# Changing a nanobody against RaiA, step by step

The target was the ribosome-associated translation inhibitor RaiA from the Parcubacteria group.

Target sequence: MQINIKATNLDLTPAIREYIETKIGSLKRFLKRFEDKSEVEVFVEIARTTKHHRKGNVFNAEATFSIGKKIFRAEHSDWDIRVAIDRVRDKLQEEINEYKEMKIEKYRKR

Starting nanobody, numbered sequentially rather than by an antibody scheme: QVQLQESGGGLVQAGDSLRLSCAASGRTSGIKVMGWFRQAPGKEREFVAASFFRNLVADSVKGRFTISRNNAKNTVYLQMNSLKPEDTAVYYCVAVENYPVVDLGAEESYDYWGQGTQVTVSS

All structures and effects described here were computed, not measured in experiments.

## Step 1: L104N

Giving the binder L104N, in CDR3, was predicted to weaken binding. Neither leucine nor the polar asparagine yielded a reliable model of the complex, so no contact could explain the difference. The starting sequence remained the template.

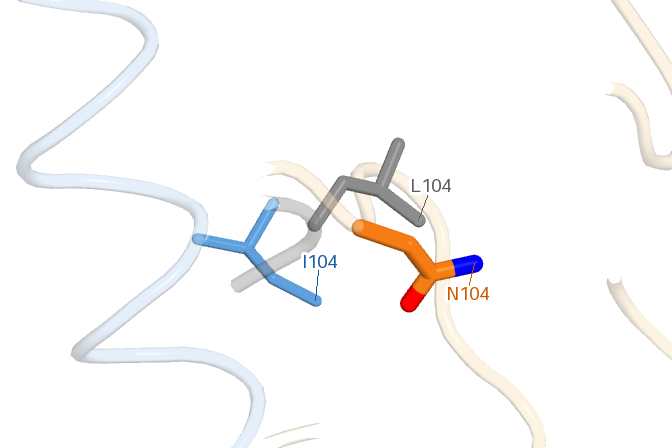
L104N near the target's Ile104, with the old binder laid onto the new pose; old side chains are gray, new ones orange and target residues blue. In every panel, a dashed line is a polar contact in that particular model; the text goes by what most predictions agree on, which may be fewer bonds.

## Step 2: P100S

With P100S, also in CDR3, predicted affinity rose sharply. The binder now had a well-defined position, with Ser100 making a backbone-to-backbone hydrogen bond to the target's Arg73. Proline restricts the backbone, so serine may have let the loop settle more easily along this target strand. The variant became the template.

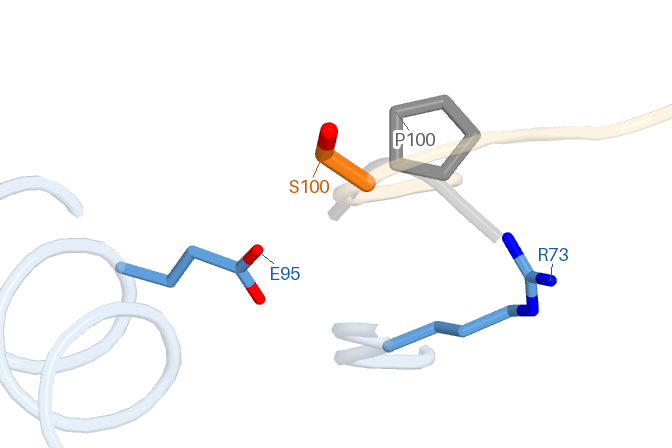
P100S with the target's Arg73 and Glu95, the old binder laid onto the new pose.

## Step 3: L104V

Under L104V, modeled binding was essentially unaffected. Like leucine, valine hydrogen-bonded through its backbone to that of the target's Lys69 and rested against Lys69 and Ile71. A smaller aliphatic side chain apparently sufficed. The binder's Phe53 and Arg54 picked up contacts with the target's Ser66, to no net benefit, and Leu104 stayed.

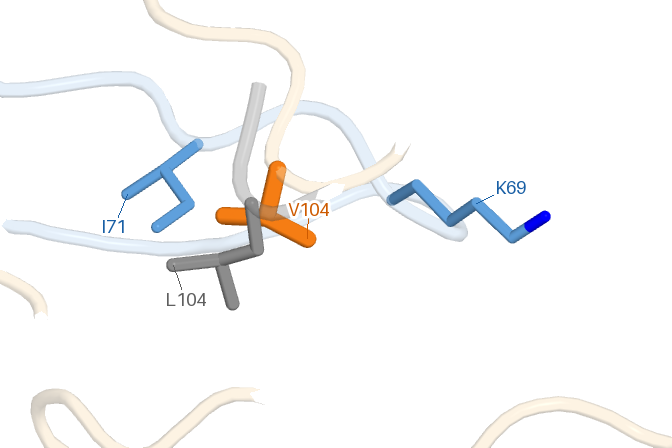
L104V beside the target's Lys69 and Ile71.

## Step 4: G105F

The G105F variant, in CDR3, was a worse predicted binder than the template. Glycine had only grazed the target's Lys69, whereas phenylalanine lay against it. The binder's Ser100 also reached the target's Glu95, but its Phe47, Leu56 and Leu104 all lost their packing with Lys69. The ring seemed to displace that lysine's existing partners, and it was dropped.

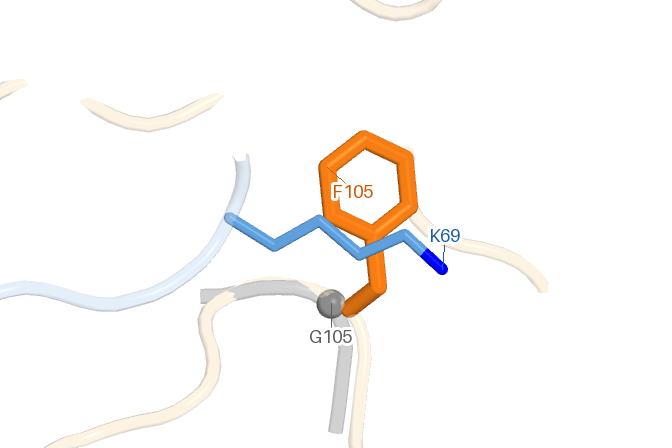
G105F beside the target's Lys69.

## Step 5: F53V and Y99E

The model suggested that F53V in CDR2 and Y99E in CDR3 together loosened binding greatly. The binder's Phe53 had covered the target's Phe43, Thr64 and Phe65, while its Tyr99 lay against Ile71 and Arg73 and made a backbone hydrogen bond to the latter. Without those rings, the complex could no longer be placed reliably. Either loss could have been responsible, and neither change was kept.

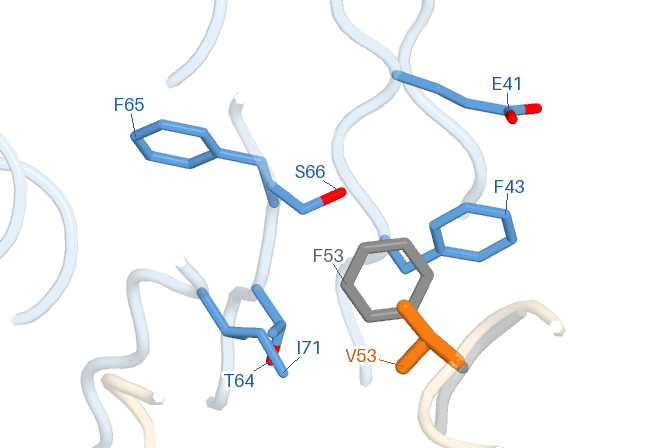
F53V laid onto the earlier pose, near the target's Phe43, Thr64 and Phe65.

## Step 6: L104I

Given L104I, the binder was expected to hold the target about as well as before. Isoleucine preserved leucine's backbone bond to the target's Lys69 and its packing with Lys69 and Ile71, although the binder's Leu56 slipped off Lys69. As with valine, the exact aliphatic shape seemed to matter little. The template kept leucine.

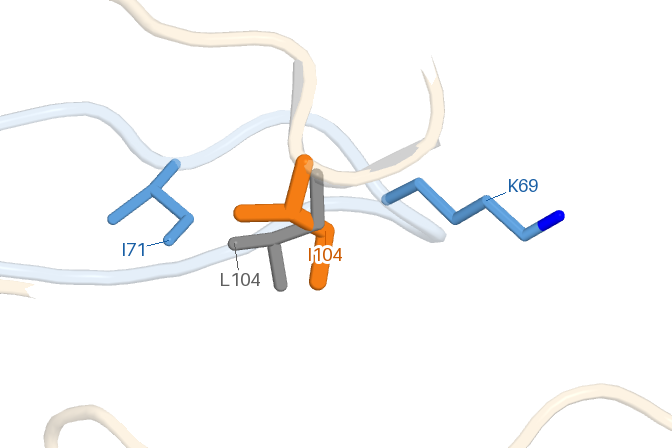
L104I beside the target's Lys69 and Ile71.

## Step 7: F52Y and Y99F

With F52Y in CDR2 and Y99F in CDR3, predicted affinity increased. The binder's Phe52 had touched the target's Ser66 and Ile71. Tyr52 kept Ile71 and formed hydrogen bonds to Glu62 and Arg73, polar partners well suited to a hydroxyl. In the binder, Phe99 retained the contacts of Tyr99, and Phe53 gained the target's Ile71. This step alone could not apportion the credit, and both changes entered the template.

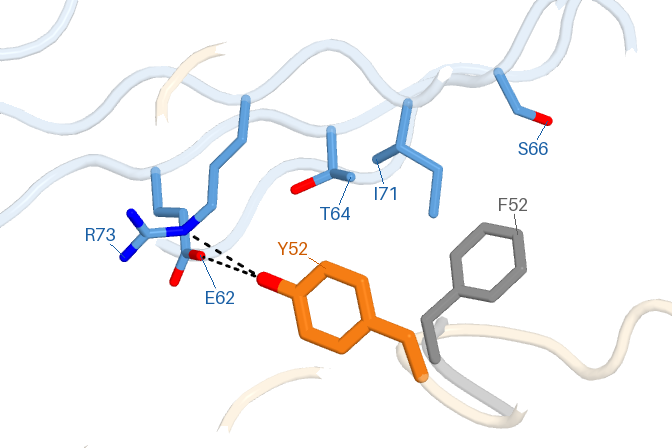
F52Y with the target's Glu62, Ser66, Ile71 and Arg73.

## Step 8: R54V

Under R54V, in CDR2, computed binding stayed about level. Arginine had formed a salt bridge with the target's Glu41, while valine merely brushed Phe43. The bridge evidently added little, perhaps because water competes well for surface charges. Arg54 was retained.

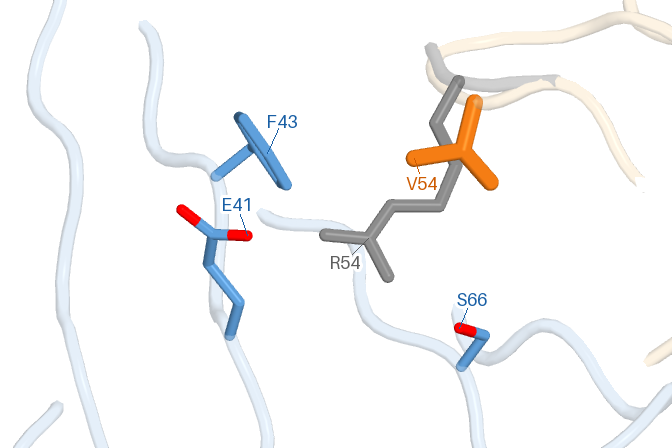
R54V near the target's Glu41, Phe43 and Ser66.

## Step 9: F99Y

The F99Y variant was predicted to bind less well than the template. Both rings lay against the target's Ile71 and Arg73 with the same backbone hydrogen bond, so the contacts did not explain the loss. The reversal did show that, with Tyr52 present in the binder, phenylalanine was the favored ring at position 99. It stayed.

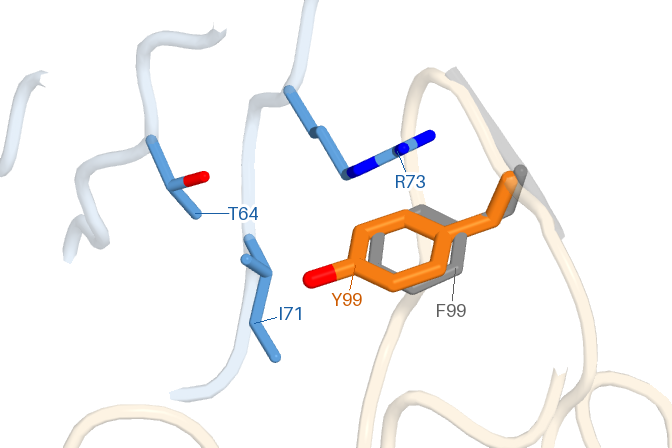
F99Y with the target's Thr64, Ile71 and Arg73.

## Step 10: D103Q

In the modeled complex, D103Q in CDR3 loosened binding. Aspartate had made only glancing contact with the target's Lys69 and Lys70. Glutamine leaned on both and hydrogen-bonded to the Lys70 backbone, but it removed a negative charge beside these lysines. That attraction was probably worth more than the closer fit, and Asp103 remained.

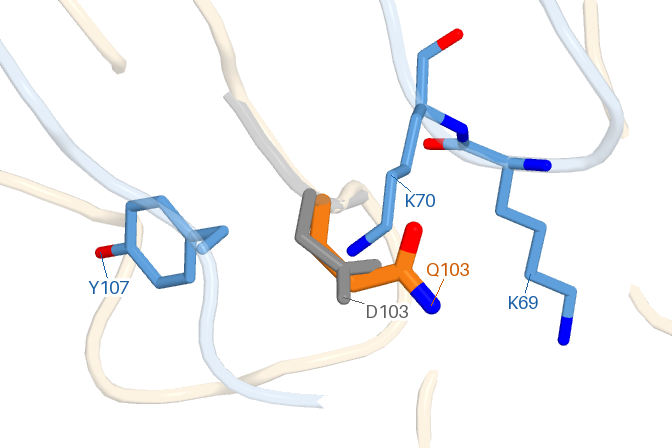
D103Q with the target's Lys69, Lys70 and Tyr107.

## Step 11: L56F

Giving the binder L56F, in CDR2, was predicted to strengthen binding. Leucine had touched the target's Lys69, whereas phenylalanine settled onto Ser66 and Ile71. The binder's Arg54 also exchanged its salt bridge with the target's Glu41 for a hydrogen bond to Ser66. The larger ring plausibly helped bury the hydrophobic Ile71, and it joined the template.

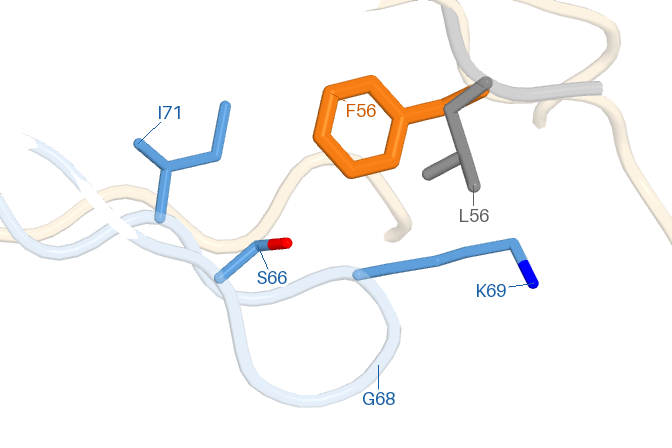
L56F with the target's Ser66, Lys69 and Ile71.

## Step 12: A58L

With A58L, in CDR2, predicted affinity stayed put. Neither alanine nor leucine made lasting contact with the target, so the added hydrophobic surface apparently had nothing to bury. The template kept alanine.

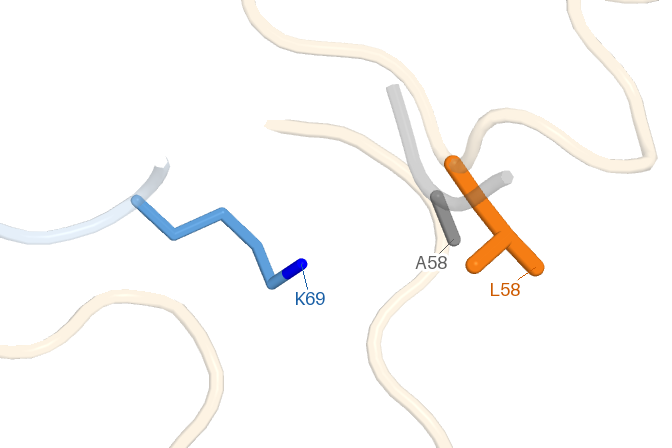
A58L shown with the target's Lys69.

## Step 13: S100I and L104Y

Under S100I and L104Y, both in CDR3, modeled binding was worse. The binder's Ile100 kept the backbone bond to the target's Arg73 and reached Glu95, while its Tyr104 reproduced leucine's contacts. Elsewhere, the binder's Phe47, Arg54 and Val101 lost the target's Lys69, Ser66 and Glu95, respectively. Extra bulk at either position may have nudged these residues out of place. Both changes were discarded.

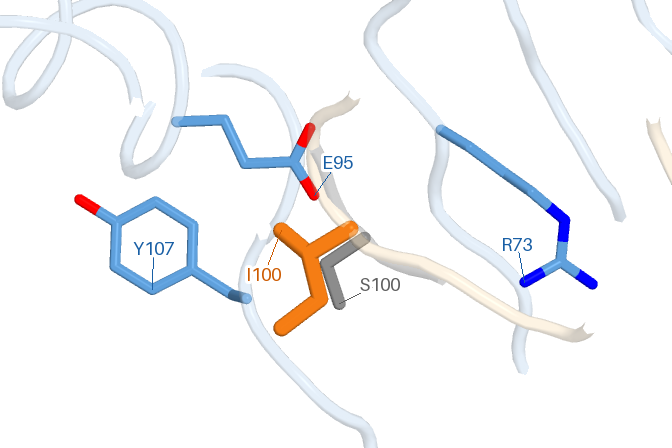
S100I with the target's Arg73, Glu95 and Tyr107.

## Step 14: F53L and S109D

The variant with F53L in CDR2 and S109D in CDR3 was a better predicted binder than the template. Leu53 held on to the target's Phe43 and Thr64 but gave up phenylalanine's contacts with Phe65 and Ile71. The binder's Ser109 had lacked a consistent partner, whereas Asp109 rested against the target's Lys106. An acid plausibly suited that basic C-terminal stretch, though its effect could not be separated from the leucine's. Both were carried forward.

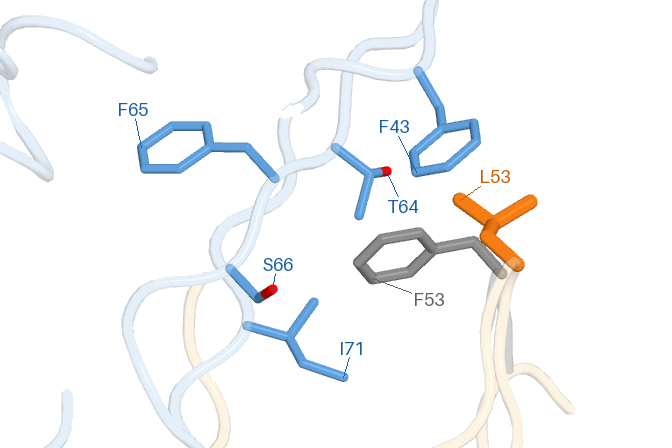
F53L with the target's Phe43, Thr64, Phe65 and Ile71.

## Step 15: F99R and D109A

The model indicated that F99R and D109A, both in CDR3, loosened binding greatly. Where phenylalanine had covered the target's Ile71 and Arg73, arginine scarcely reached Arg73, and Ala109 lost aspartate's contact with the target's Lys106. The binder's Val102 and Asp103 came away from the target's Ile71 and Lys70, although its Val101 gained Lys70. Both changes made the binder more positive opposite a basic surface, a likely liability, and neither was kept.

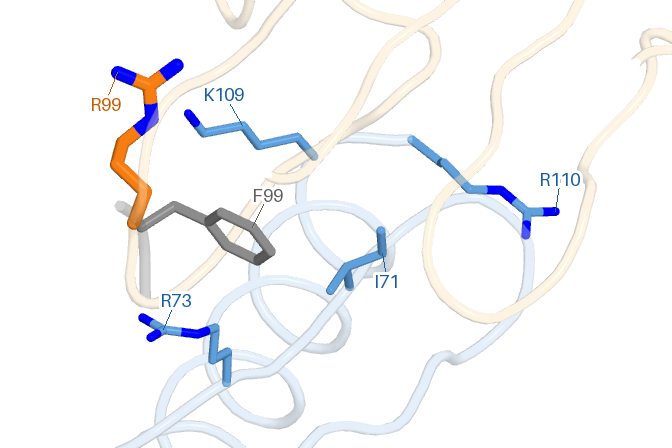
F99R with the target's Ile71, Arg73, Lys109 and Arg110.

## Step 16: V57H and F99I

Given V57H in CDR2 and F99I in CDR3, the binder was expected to bind far more weakly. His57, like valine, only skimmed the target's Lys69. Ile99 still touched the target's Ile71 and Arg73 and made a backbone bond to Arg73. As in step 15, the binder's Val102 lost the target's Ile71 while its Val101 gained Lys70. That repetition hinted that a ring at position 99 helped seat the loop, but histidine could also have contributed. The template was unchanged.

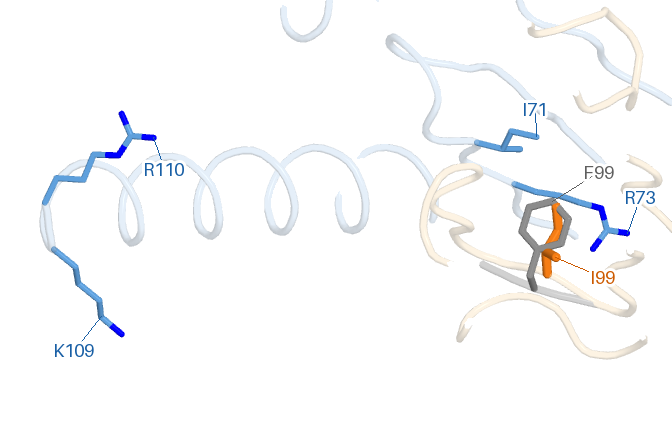
F99I with the target's Ile71, Arg73, Lys109 and Arg110.

## Step 17: S100P

With S100P, predicted affinity decreased. Proline kept serine's backbone bond to the target's Arg73 and added contact with Glu95, so the damage was smaller than step 2 might have implied. The binder's Lys32, in CDR1, now pressed against the target's Arg73. This meeting of like charges, or a stiffer loop, may have caused the loss. Serine stayed.

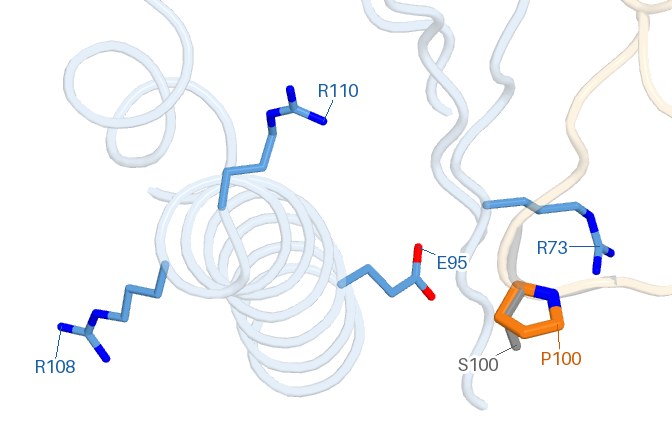
S100P with the target's Arg73, Glu95, Arg108 and Arg110.

## Step 18: L104F

Under L104F, computed binding was much worse. Phenylalanine kept leucine's contacts with the target's Lys69 and Ile71, including the backbone bond. However, the binder's Phe47, Arg54 and Asp103 lost the target's Lys69, Ser66 and Lys70, respectively, while its Val101 gained Lys70. The Phe47 and Arg54 losses had also accompanied Tyr104, suggesting that a ring here disturbed the surrounding interface. Leucine was retained.

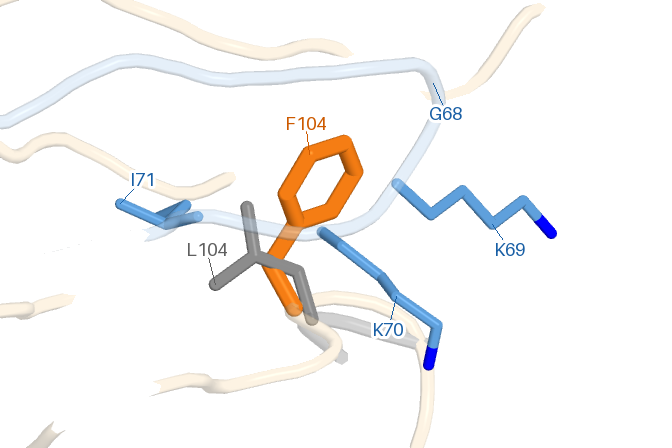
L104F with the target's Gly68, Lys69, Lys70 and Ile71.

## The final design

The best design was the template from step 14, carrying F52Y, F53L, L56F, Y99F, P100S and S109D. It was predicted to bind far better than the starting nanobody, with a confidently modeled interface.

Final sequence: QVQLQESGGGLVQAGDSLRLSCAASGRTSGIKVMGWFRQAPGKEREFVAASYLRNFVADSVKGRFTISRNNAKNTVYLQMNSLKPEDTAVYYCVAVENFSVVDLGAEEDYDYWGQGTQVTVSS

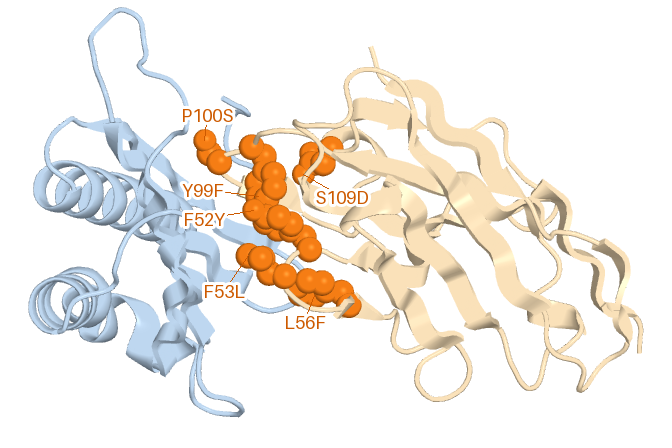
The final complex, with the target pale blue, the binder pale orange and side chains that differ from the start as orange spheres.

## What this target wants from a binder

The predictions favored a CDR3 running alongside the target's Lys69 to Arg73 stretch, with backbone hydrogen bonds from binder positions 100, 102 and 104 to Arg73, Ile71 and Lys69. Serine did better than proline at 100, and phenylalanine did best at 99. Leucine, valine and isoleucine all suited 104. The binder's Val101, never varied, nestled against the target's Phe72, Glu95 and Tyr107.

In CDR2, the favored design covered the target's strands with hydrophobic side chains: Phe56 on Ser66 and Ile71, and Leu53 on Phe43 and Thr64. Its Tyr52 added a hydrogen bond to the target's Glu62, although neither Tyr52 nor Leu53 was compared alone with its predecessor. Binder positions 54 and 58 tolerated the changes tried.

Acidic side chains appeared to suit the target's lysines. In the final model, the binder's Asp103, Glu108 and Asp111 formed salt bridges with Lys70, Lys106 and Lys109, respectively, and its Asp109 also touched Lys106. Of these acids, only Asp103 was changed on its own.

The predictions argued against rings at binder positions 104 and 105, neutralizing Asp103 and, less certainly, giving up the ring at 99 or bringing positive charge near the target's Arg73. New contacts were not enough in themselves: several changes added some and still lowered predicted affinity, often while neighboring residues lost theirs.